Biochemist: The target is pseudoazurin from Pseudovibrio, a copper protein that carries electrons.

Its sequence is: MKRILSTLLVSVLMAGGALAGEGKTYSVNQVTDASANTPSHMFRFEPDLLEVPLGATVKFDNFDGNHTVISIKKMTPDGGPKFKFSKMSPDRNVTFDTPGIYGVTCGIHGRFGMAMIIKVGEDSAEDLEGARSVVPGGRMGTKISQILDQLESK

The starting minibinder, 91 residues long, is: VSELENYIDYDAYSPKEQRVADRFAAARLEYLGASSLADLSEDQLEQVINDSEGLADIYRYFPDLSEDEALKEYVSYVAEDYGDPALLRIV

Modelled complex:
């Protein structure tokens, strides 16, 4: 109950902007690029970095039908949504009501570096440091580290 | 009858793609000391089935490779990512 009230207080403080529109839905495309020369360039989220306010919904568009979505368990804020969508999941939406840095991958193509970050709300140096401490291994982790570098340079 | 039919979109793949996925999964089971995908931990199972489908999927874009070449190339990719050269021996 108090956390719901705290969320309402934040919403009230930003009432002019938030009340002008409903919570937004942001789209991420899951891409297969058959013209790429290497597997590490074939499979992507577009964008691979998405910054959204609290209460945003993210929709994972899988137009070629070839991708899954998995939240990276270790890179999920405490109390934040954990999600997994199959290739054929009819509903591929997630609403983010907990701030922080979320790592997301494709289960099939994460081996090739298909990963993204969703940043929800305002981040802190502590949020970024926390995310870096749990970056996975392999090409997925290389991609995620590159995205975290982008966030720090802002 | 492939065990992968219970876990991945197996019928979406060509016979060649199905065969390399089955061969990868069997090699991974042997490496892990398991007799069936059903015996794996949840995390092991997710890794093996996702990598098996990843191999079947990527093979579609490199049709000039033989099944043996596709399997060996993919296993070397996996072994590199884990930093585990013992994985090279599963094929």
């Amino acid at each position: 109950m108090k956390r719901i009230l705290s969320t309402l207080l934040v919403s009230v403080l930003m009432a002019g902007g938030a009340l002008a529109g409903e919570g937004k839905t942001y789209s991420v495309n899951q891409v297969t690029d058959a013209s790429a020369n290497t597997p590490s360039h074939m499979f992507r989220f577009e964008p691979d970095l998405l910054e959204v306010p609290l209460g945003a919904t993210v929709k994972f568009d899988n137009f070629d039908g070839n991708h899954t979505v998995i939240s990276i368990k270790k890179m999920t804020p405490d109390g934040g949504p954990k999600f997994k969508f199959s290739k054929m999941s009819p509903d591929r939406n997630v609403t983010f009501d907990t701030p922080g840095i979320y790592g997301v991958t494709c289960g099939i193509h994460g081996r090739f570096g298909m990963a993204m970050i969703i940043k929800v709300g305002e981040d802190s140096a502590e949020d970024l440091e926390g995310a870096r401490s749990v970056v996975p291994g392999g090409r997925m982790g290389t991609k995620i580290s590159q995205i975290l570098d982008q966030l720090e340079s802002k | 009858v492939s065990e992968l039919e219970n876990y991945i979109d197996y019928d979406a793949y060509s016979p060649k793609e199905q065969r390399v996925a089955d061969r990868f999964a069997a090699a991974r089971l042997e490496y892990l000391g398991a007799s069936s995908l059903a015996d794996l931990s949840e995390d092991q199972l997710e890794q093996v089935i996702n990598d098996s489908e990843g191999l079947a999927d990527i093979y579609r874009y490199f049709p000039d490779l033989s099944e043996d070449e596709a399997l060996k190339e993919y296993v070397s990719y996996v072994a590199e990512d884990y930093g585990d050269p013992a994985l090279l021996r599963i094929v």

Where do they meet?

Structural biologist: At a hydrophobic patch formed by the target's Pro39, Met42, Phe43, Ile108 and Phe112. Around it lie polar Asn66 and His109 and positively charged Lys84, Lys87, Arg111 and Arg139. The binder engages mainly through helices 3 and 4. All structures and binding effects here are computed, not measured. Each variant is built on and compared with the reference, the best design so far.

Biochemist: What happens with aspartate 57 to leucine plus tyrosine 77 to phenylalanine?

Structural biologist: Asp57, in helix 3, hydrogen-bonds to target Asn66 and His109; Tyr77, in helix 4, lies against target Arg111, Phe112 and Arg139. Predicted binding is far weaker. No reliable pose emerges. Both mutations remove hydrogen-bonding groups, so either could be responsible.

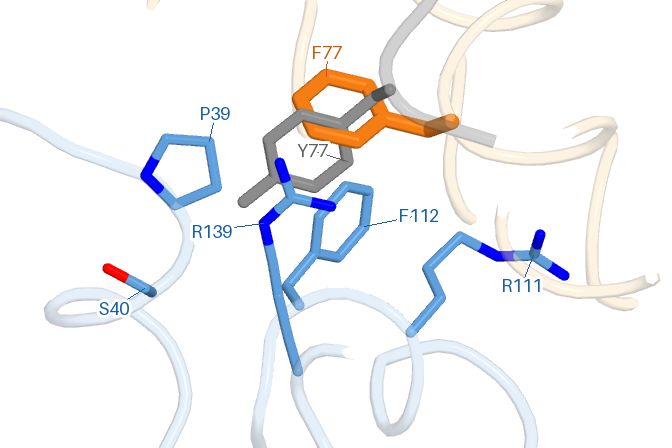
Tyrosine 77 to phenylalanine, with the old side chain gray, the new orange, and target residues including Arg111, Phe112 and Arg139 blue. In every panel, a dashed line is a polar contact in that particular model; the text counts only contacts that most of the models share.

Biochemist: And aspartate 51 to lysine with glutamate 80 to phenylalanine?

Structural biologist: Asp51 in helix 3 and Glu80 in helix 4 form salt bridges with target Arg111 and Arg139, respectively. The variant is far inferior by the score. Its placement is uncertain, but lysine facing arginine plausibly causes repulsion.

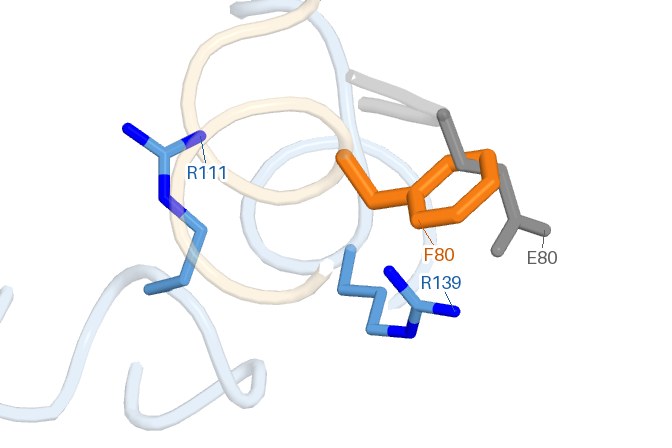
Glutamate 80 to phenylalanine, overlaid on the reference pose beside target Arg111 and Arg139.

Biochemist: Tyrosine 61 to serine with tyrosine 77 to aspartate?

Structural biologist: Tyr61, in helix 3, covers target Thr32, Ala34, Met42 and Phe43, while Tyr77 meets Phe112 and both arginines. The pair is predicted to be damaging. Ser61 reaches only Met42, and Asp77 takes over binder Glu80's bridge to Arg139. Lost aromatic packing is the likely cost.

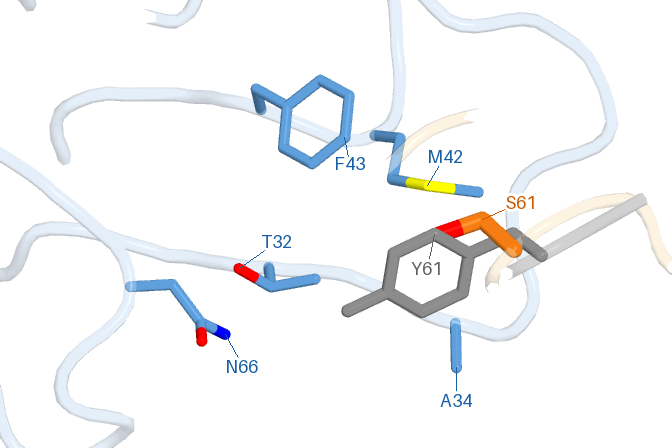
Tyrosine 61 to serine, near target Thr32, Met42 and Phe43.

Biochemist: What about aspartate 57 to tyrosine alone?

Structural biologist: This replaces the partner of target Asn66 and His109, and the variant is predicted to bind much more weakly. Tyr57 contacts both, plus Phe43, but hydrogen-bonds only to Asn66. A compact carboxylate probably suits His109 better than a ring does.

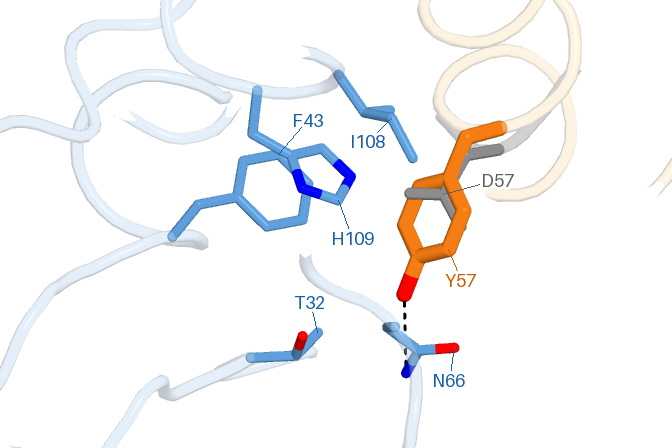
Aspartate 57 to tyrosine, near target Phe43, Asn66 and His109.

Biochemist: Glycine 54 to valine with aspartate 81 to glutamine?

Structural biologist: Gly54, in helix 3, grazes target Ile108 and Phe112. Asp81, in helix 4, touches target Gly138 and bridges both arginines. Predicted binding is much weaker, with no dependable pose. Valine may crowd a close approach, though this pair cannot establish that.

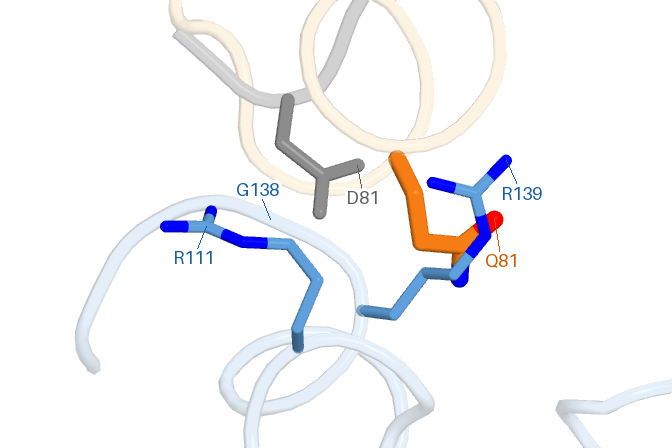
Aspartate 81 to glutamine, overlaid on the reference pose near target Arg111, Gly138 and Arg139.

Biochemist: Tyrosine 61 to tryptophan with tyrosine 74 to lysine?

Structural biologist: Tyr61 covers the patch around target Phe43, and Tyr74, in helix 4, rests on Phe112. By the score, this is inferior. Trp61 misses Phe43, and Lys74 only brushes Arg111 and Phe112, suggesting poorer hydrophobic coverage at both positions.

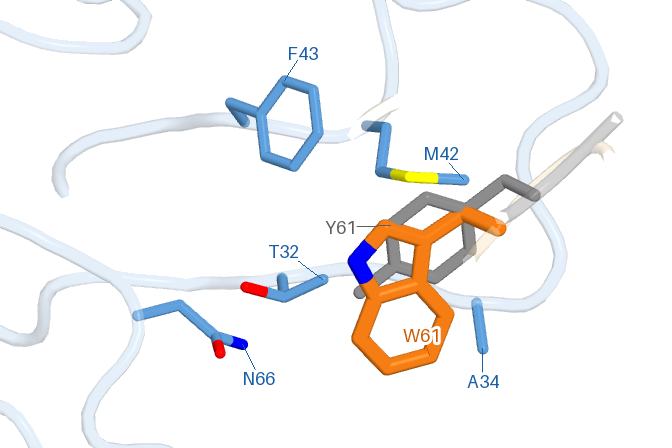
Tyrosine 61 to tryptophan, near target Thr32, Met42 and Phe43.

Biochemist: Serine 35 to lysine?

Structural biologist: This loop residue has no lasting target contact. The mutation is predicted to be tolerated. Lysine makes none either, presumably why little changes.

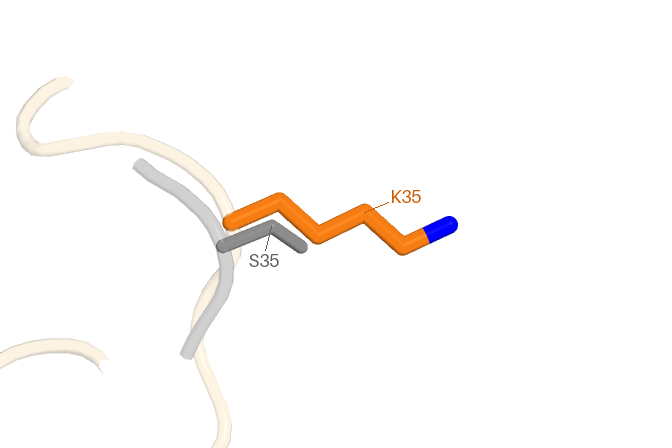
Serine 35 to lysine, with no target residue close enough to draw.

Biochemist: Glutamate 53 to tyrosine with aspartate 81 to asparagine?

Structural biologist: Glu53, in helix 3, bridges target Lys87 and touches Ile108; Asp81 pairs with the arginines. Together the mutations are predicted to be severely damaging. Tyr53 keeps both neighbors and Asn81 hydrogen-bonds to Arg111's backbone, but their salt bridges vanish and other contacts shift. Losing two negative charges against a positive surface may be too much.

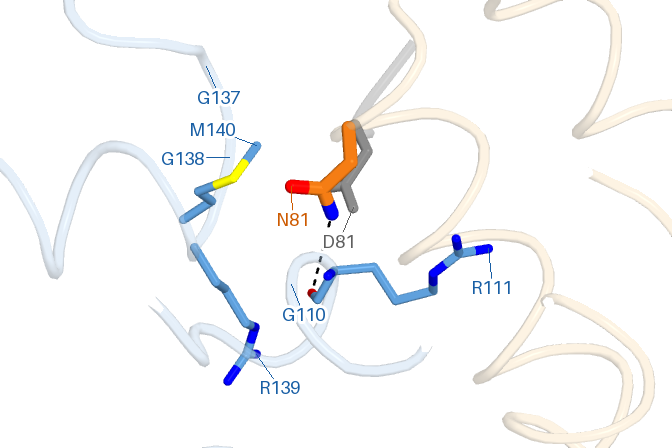
Aspartate 81 to asparagine near target Arg111 and Arg139, with the old binder overlaid on the new pose.

Biochemist: Phenylalanine 62 to leucine?

Structural biologist: Phe62 reaches from a loop to target Pro39 and Met42. Predicted binding is essentially unchanged. Leu62 makes no persistent contact, so the ring seems dispensable.

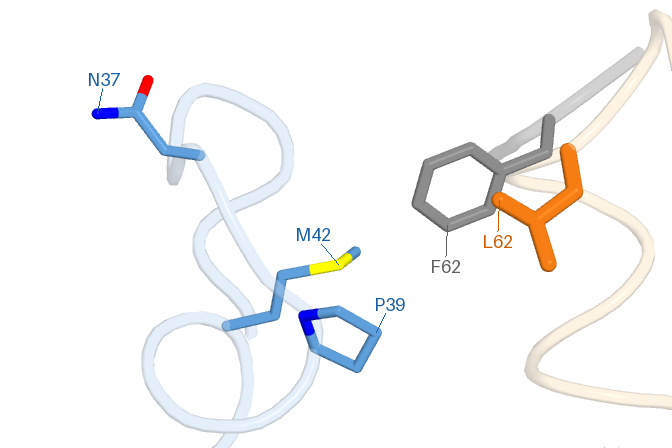
Phenylalanine 62 to leucine, near target Asn37, Pro39 and Met42.

Biochemist: And phenylalanine 62 to methionine?

Structural biologist: Replacing the same ring over Pro39 and Met42 is again predicted to be tolerated. Met62 merely skims target Pro39, supporting that reading. The reference keeps phenylalanine.

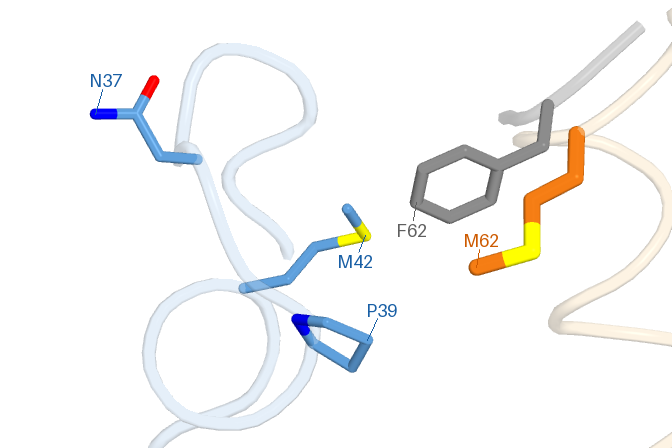
Phenylalanine 62 to methionine, near target Asn37, Pro39 and Met42.

Biochemist: Glutamate 80 to leucine?

Structural biologist: Glu80 pairs with target Arg139. The variant is about level by the score. Leu80 hardly reaches the arginine, so that bridge apparently adds little, as is common when water competes for the charges.

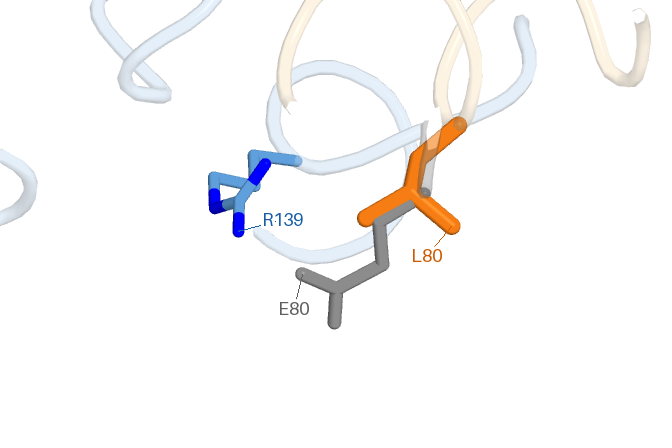
Glutamate 80 to leucine, beside target Arg139.

Biochemist: Aspartate 51 to tyrosine with isoleucine 58 to tyrosine?

Structural biologist: Asp51 bridges target Arg111, and Ile58, in helix 3, nestles against target Pro39, Phe43 and Phe112. This is predicted to bind far more weakly. Tyr51 touches Arg111 without pairing charges, and Tyr58 loses Phe43. The missing charge, added bulk or both could explain it.

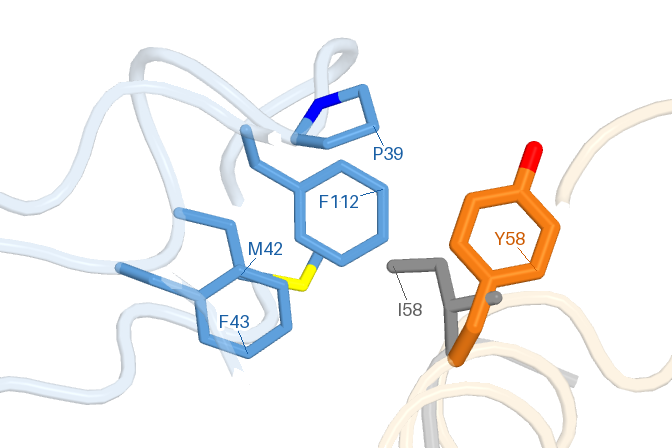
Isoleucine 58 to tyrosine, near target Pro39, Phe43 and Phe112.

Biochemist: Tyrosine 13 to tryptophan with arginine 60 to glutamine?

Structural biologist: Tyr13, in a loop, hydrogen-bonds to target Lys87; Arg60, in helix 3, grazes target Asn66. The result is far inferior by the score. Neither replacement holds a target contact, and binder Ile58 loses Phe43, but these modest changes don't readily explain so large a drop.

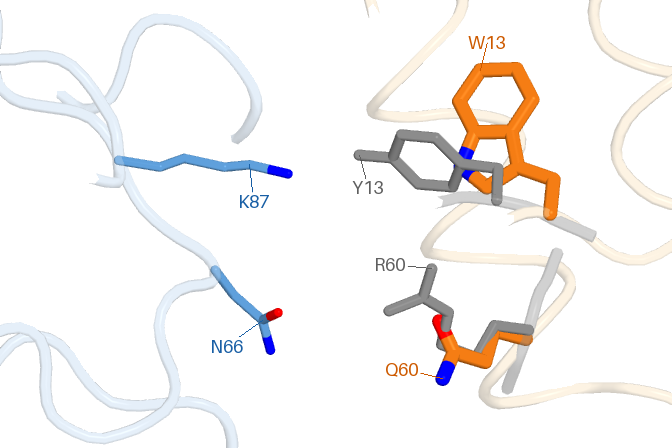
Arginine 60 to glutamine and tyrosine 13 to tryptophan, with target Asn66 and Lys87.

Biochemist: Tyrosine 59 to alanine?

Structural biologist: Tyr59 sits in helix 3 without a stable target contact. Predicted binding is stronger, and this becomes the reference. Ala59 makes no contact either, but binder Asn50 gains target Ile108 and Tyr77 gains Pro39, while Ile58 loses Phe43. Removing bulk may let the helices settle differently.

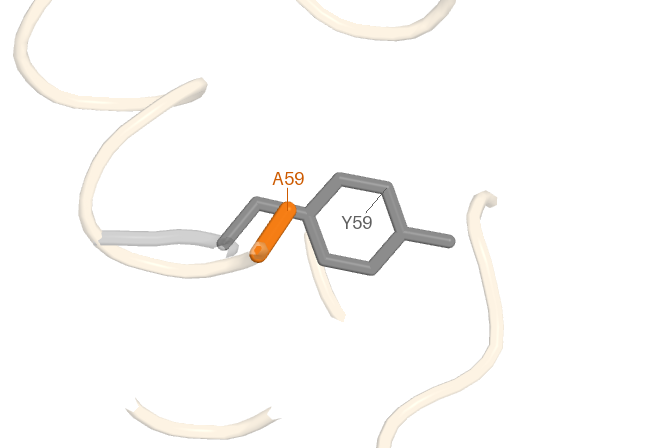
Tyrosine 59 to alanine, with no target residue close enough to draw.

Biochemist: On that reference, tyrosine 61 to asparagine?

Structural biologist: Here Tyr61 covers its usual patch and also hydrogen-bonds to target Asn66. The variant is predicted to bind more weakly. Asn61 retains only Met42, as serine does, suggesting that small polar residues cannot span this surface.

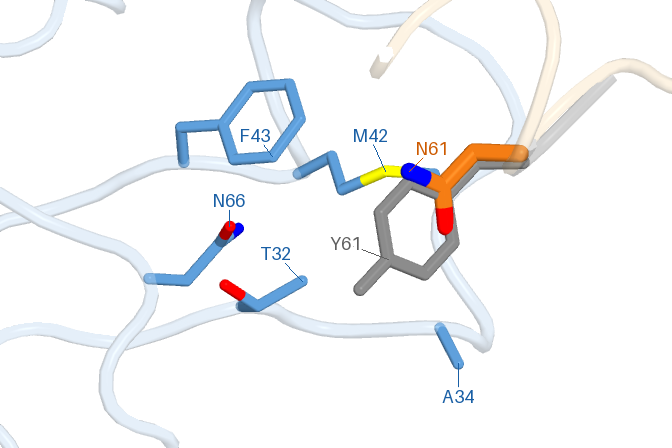
Tyrosine 61 to asparagine, near target Met42, Phe43 and Asn66.

Biochemist: Aspartate 81 to glutamine by itself?

Structural biologist: Asp81 now bridges only target Arg111. The mutation is predicted to be tolerated, though it isn't kept. Gln81 lies against Arg111 and hydrogen-bonds to target Gly137's backbone. This charge seems optional, which casts suspicion on Val54 and Tyr53 in the earlier pairs, although their reference differs.

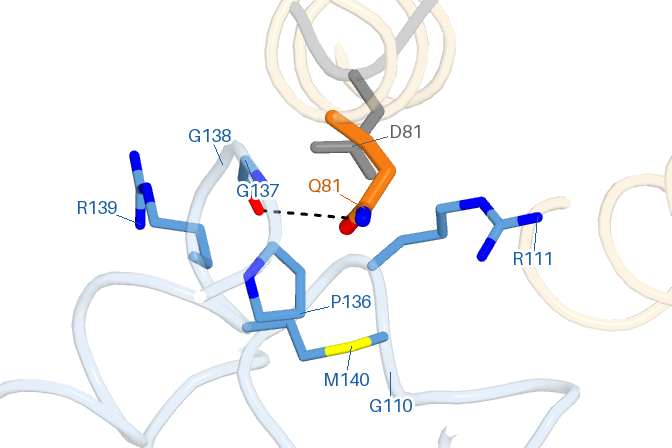
Aspartate 81 to glutamine, near target Arg111, Gly137 and Arg139.

Biochemist: Isoleucine 58 to leucine with aspartate 81 to alanine?

Structural biologist: Ile58 touches target Pro39 and Phe112, and Asp81 bridges Arg111. This variant is predicted to bind more tightly and becomes the reference. Leu58 keeps Phe112, while binder Ala81, Asp51 and Tyr74 all pack against Arg111; Tyr13's bond to Lys87 disappears. Both replacements favor helices and may improve the fit, but neither can be credited alone.

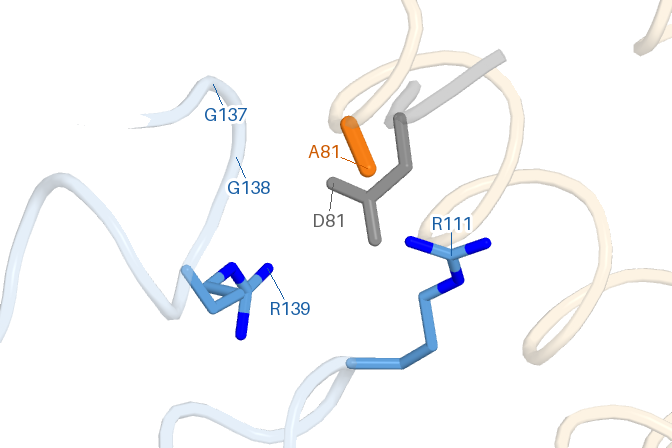
Aspartate 81 to alanine, near target Arg111, Gly138 and Arg139.

Biochemist: Glutamate 73 to isoleucine with glutamate 80 to phenylalanine?

Structural biologist: In helix 4, Glu73 brushes target Pro39, while Glu80 touches Gly138 and bridges Arg139. The pair is predicted to be highly damaging, and no trustworthy pose is available to explain why. Since leucine at 80 is tolerated, losing that bridge alone seems an unlikely cause.

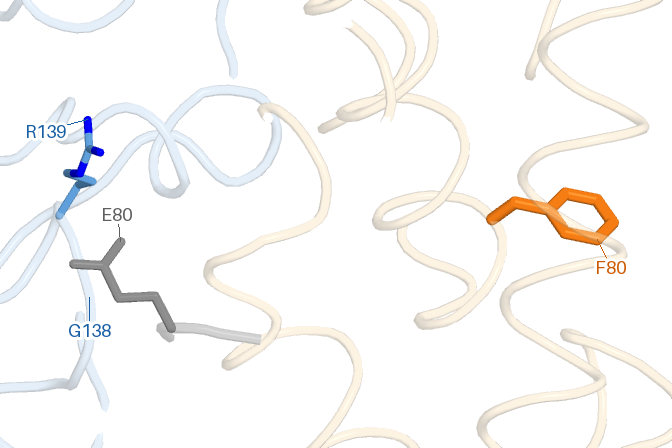
Glutamate 80 to phenylalanine, overlaid on the reference pose beside target Gly138 and Arg139.

Biochemist: Which design is best overall?

Structural biologist: The one combining tyrosine 59 to alanine, isoleucine 58 to leucine and aspartate 81 to alanine. It is far superior to the start by the score, with a confidently predicted interface.

Its sequence is: VSELENYIDYDAYSPKEQRVADRFAAARLEYLGASSLADLSEDQLEQVINDSEGLADLARYFPDLSEDEALKEYVSYVAEAYGDPALLRIV

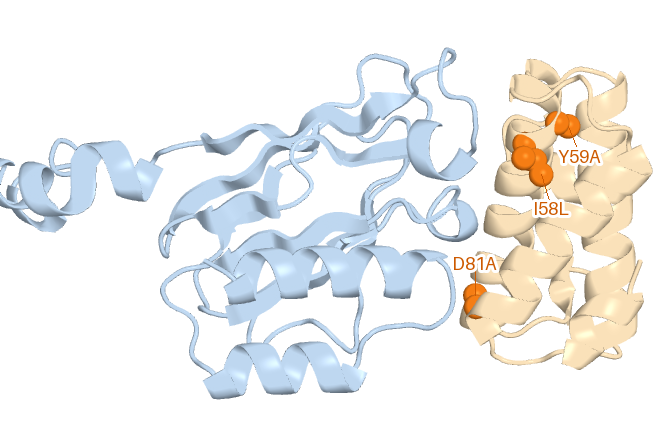
The final complex, with the target pale blue, the binder pale orange and the mutated side chains as orange spheres.

Biochemist: So what does this target want from a binder?

Structural biologist: The predictions favor a hydrophobic center edged with acids. On the binder, tyrosine at 61 spans target Thr32, Met42 and Phe43, while Leu58, Tyr74 and Tyr77 cover Phe112. A compact Asp57 hydrogen-bonds to target His109, and binder Glu46, Asp51 and Glu53 pair with Lys84, Arg111 and Lys87, respectively. Alanine suits position 59 and, alongside Leu58, position 81, while 35, 62 and 80 allow some variation.

They disfavor tyrosine at 57 and small polar residues at 61. Less certainly, because the evidence comes from paired mutations, they argue against removing the acids at 51 and 53, enlarging Gly54, placing aromatic rings at 58 or 80, or replacing Tyr13 and Arg60 together.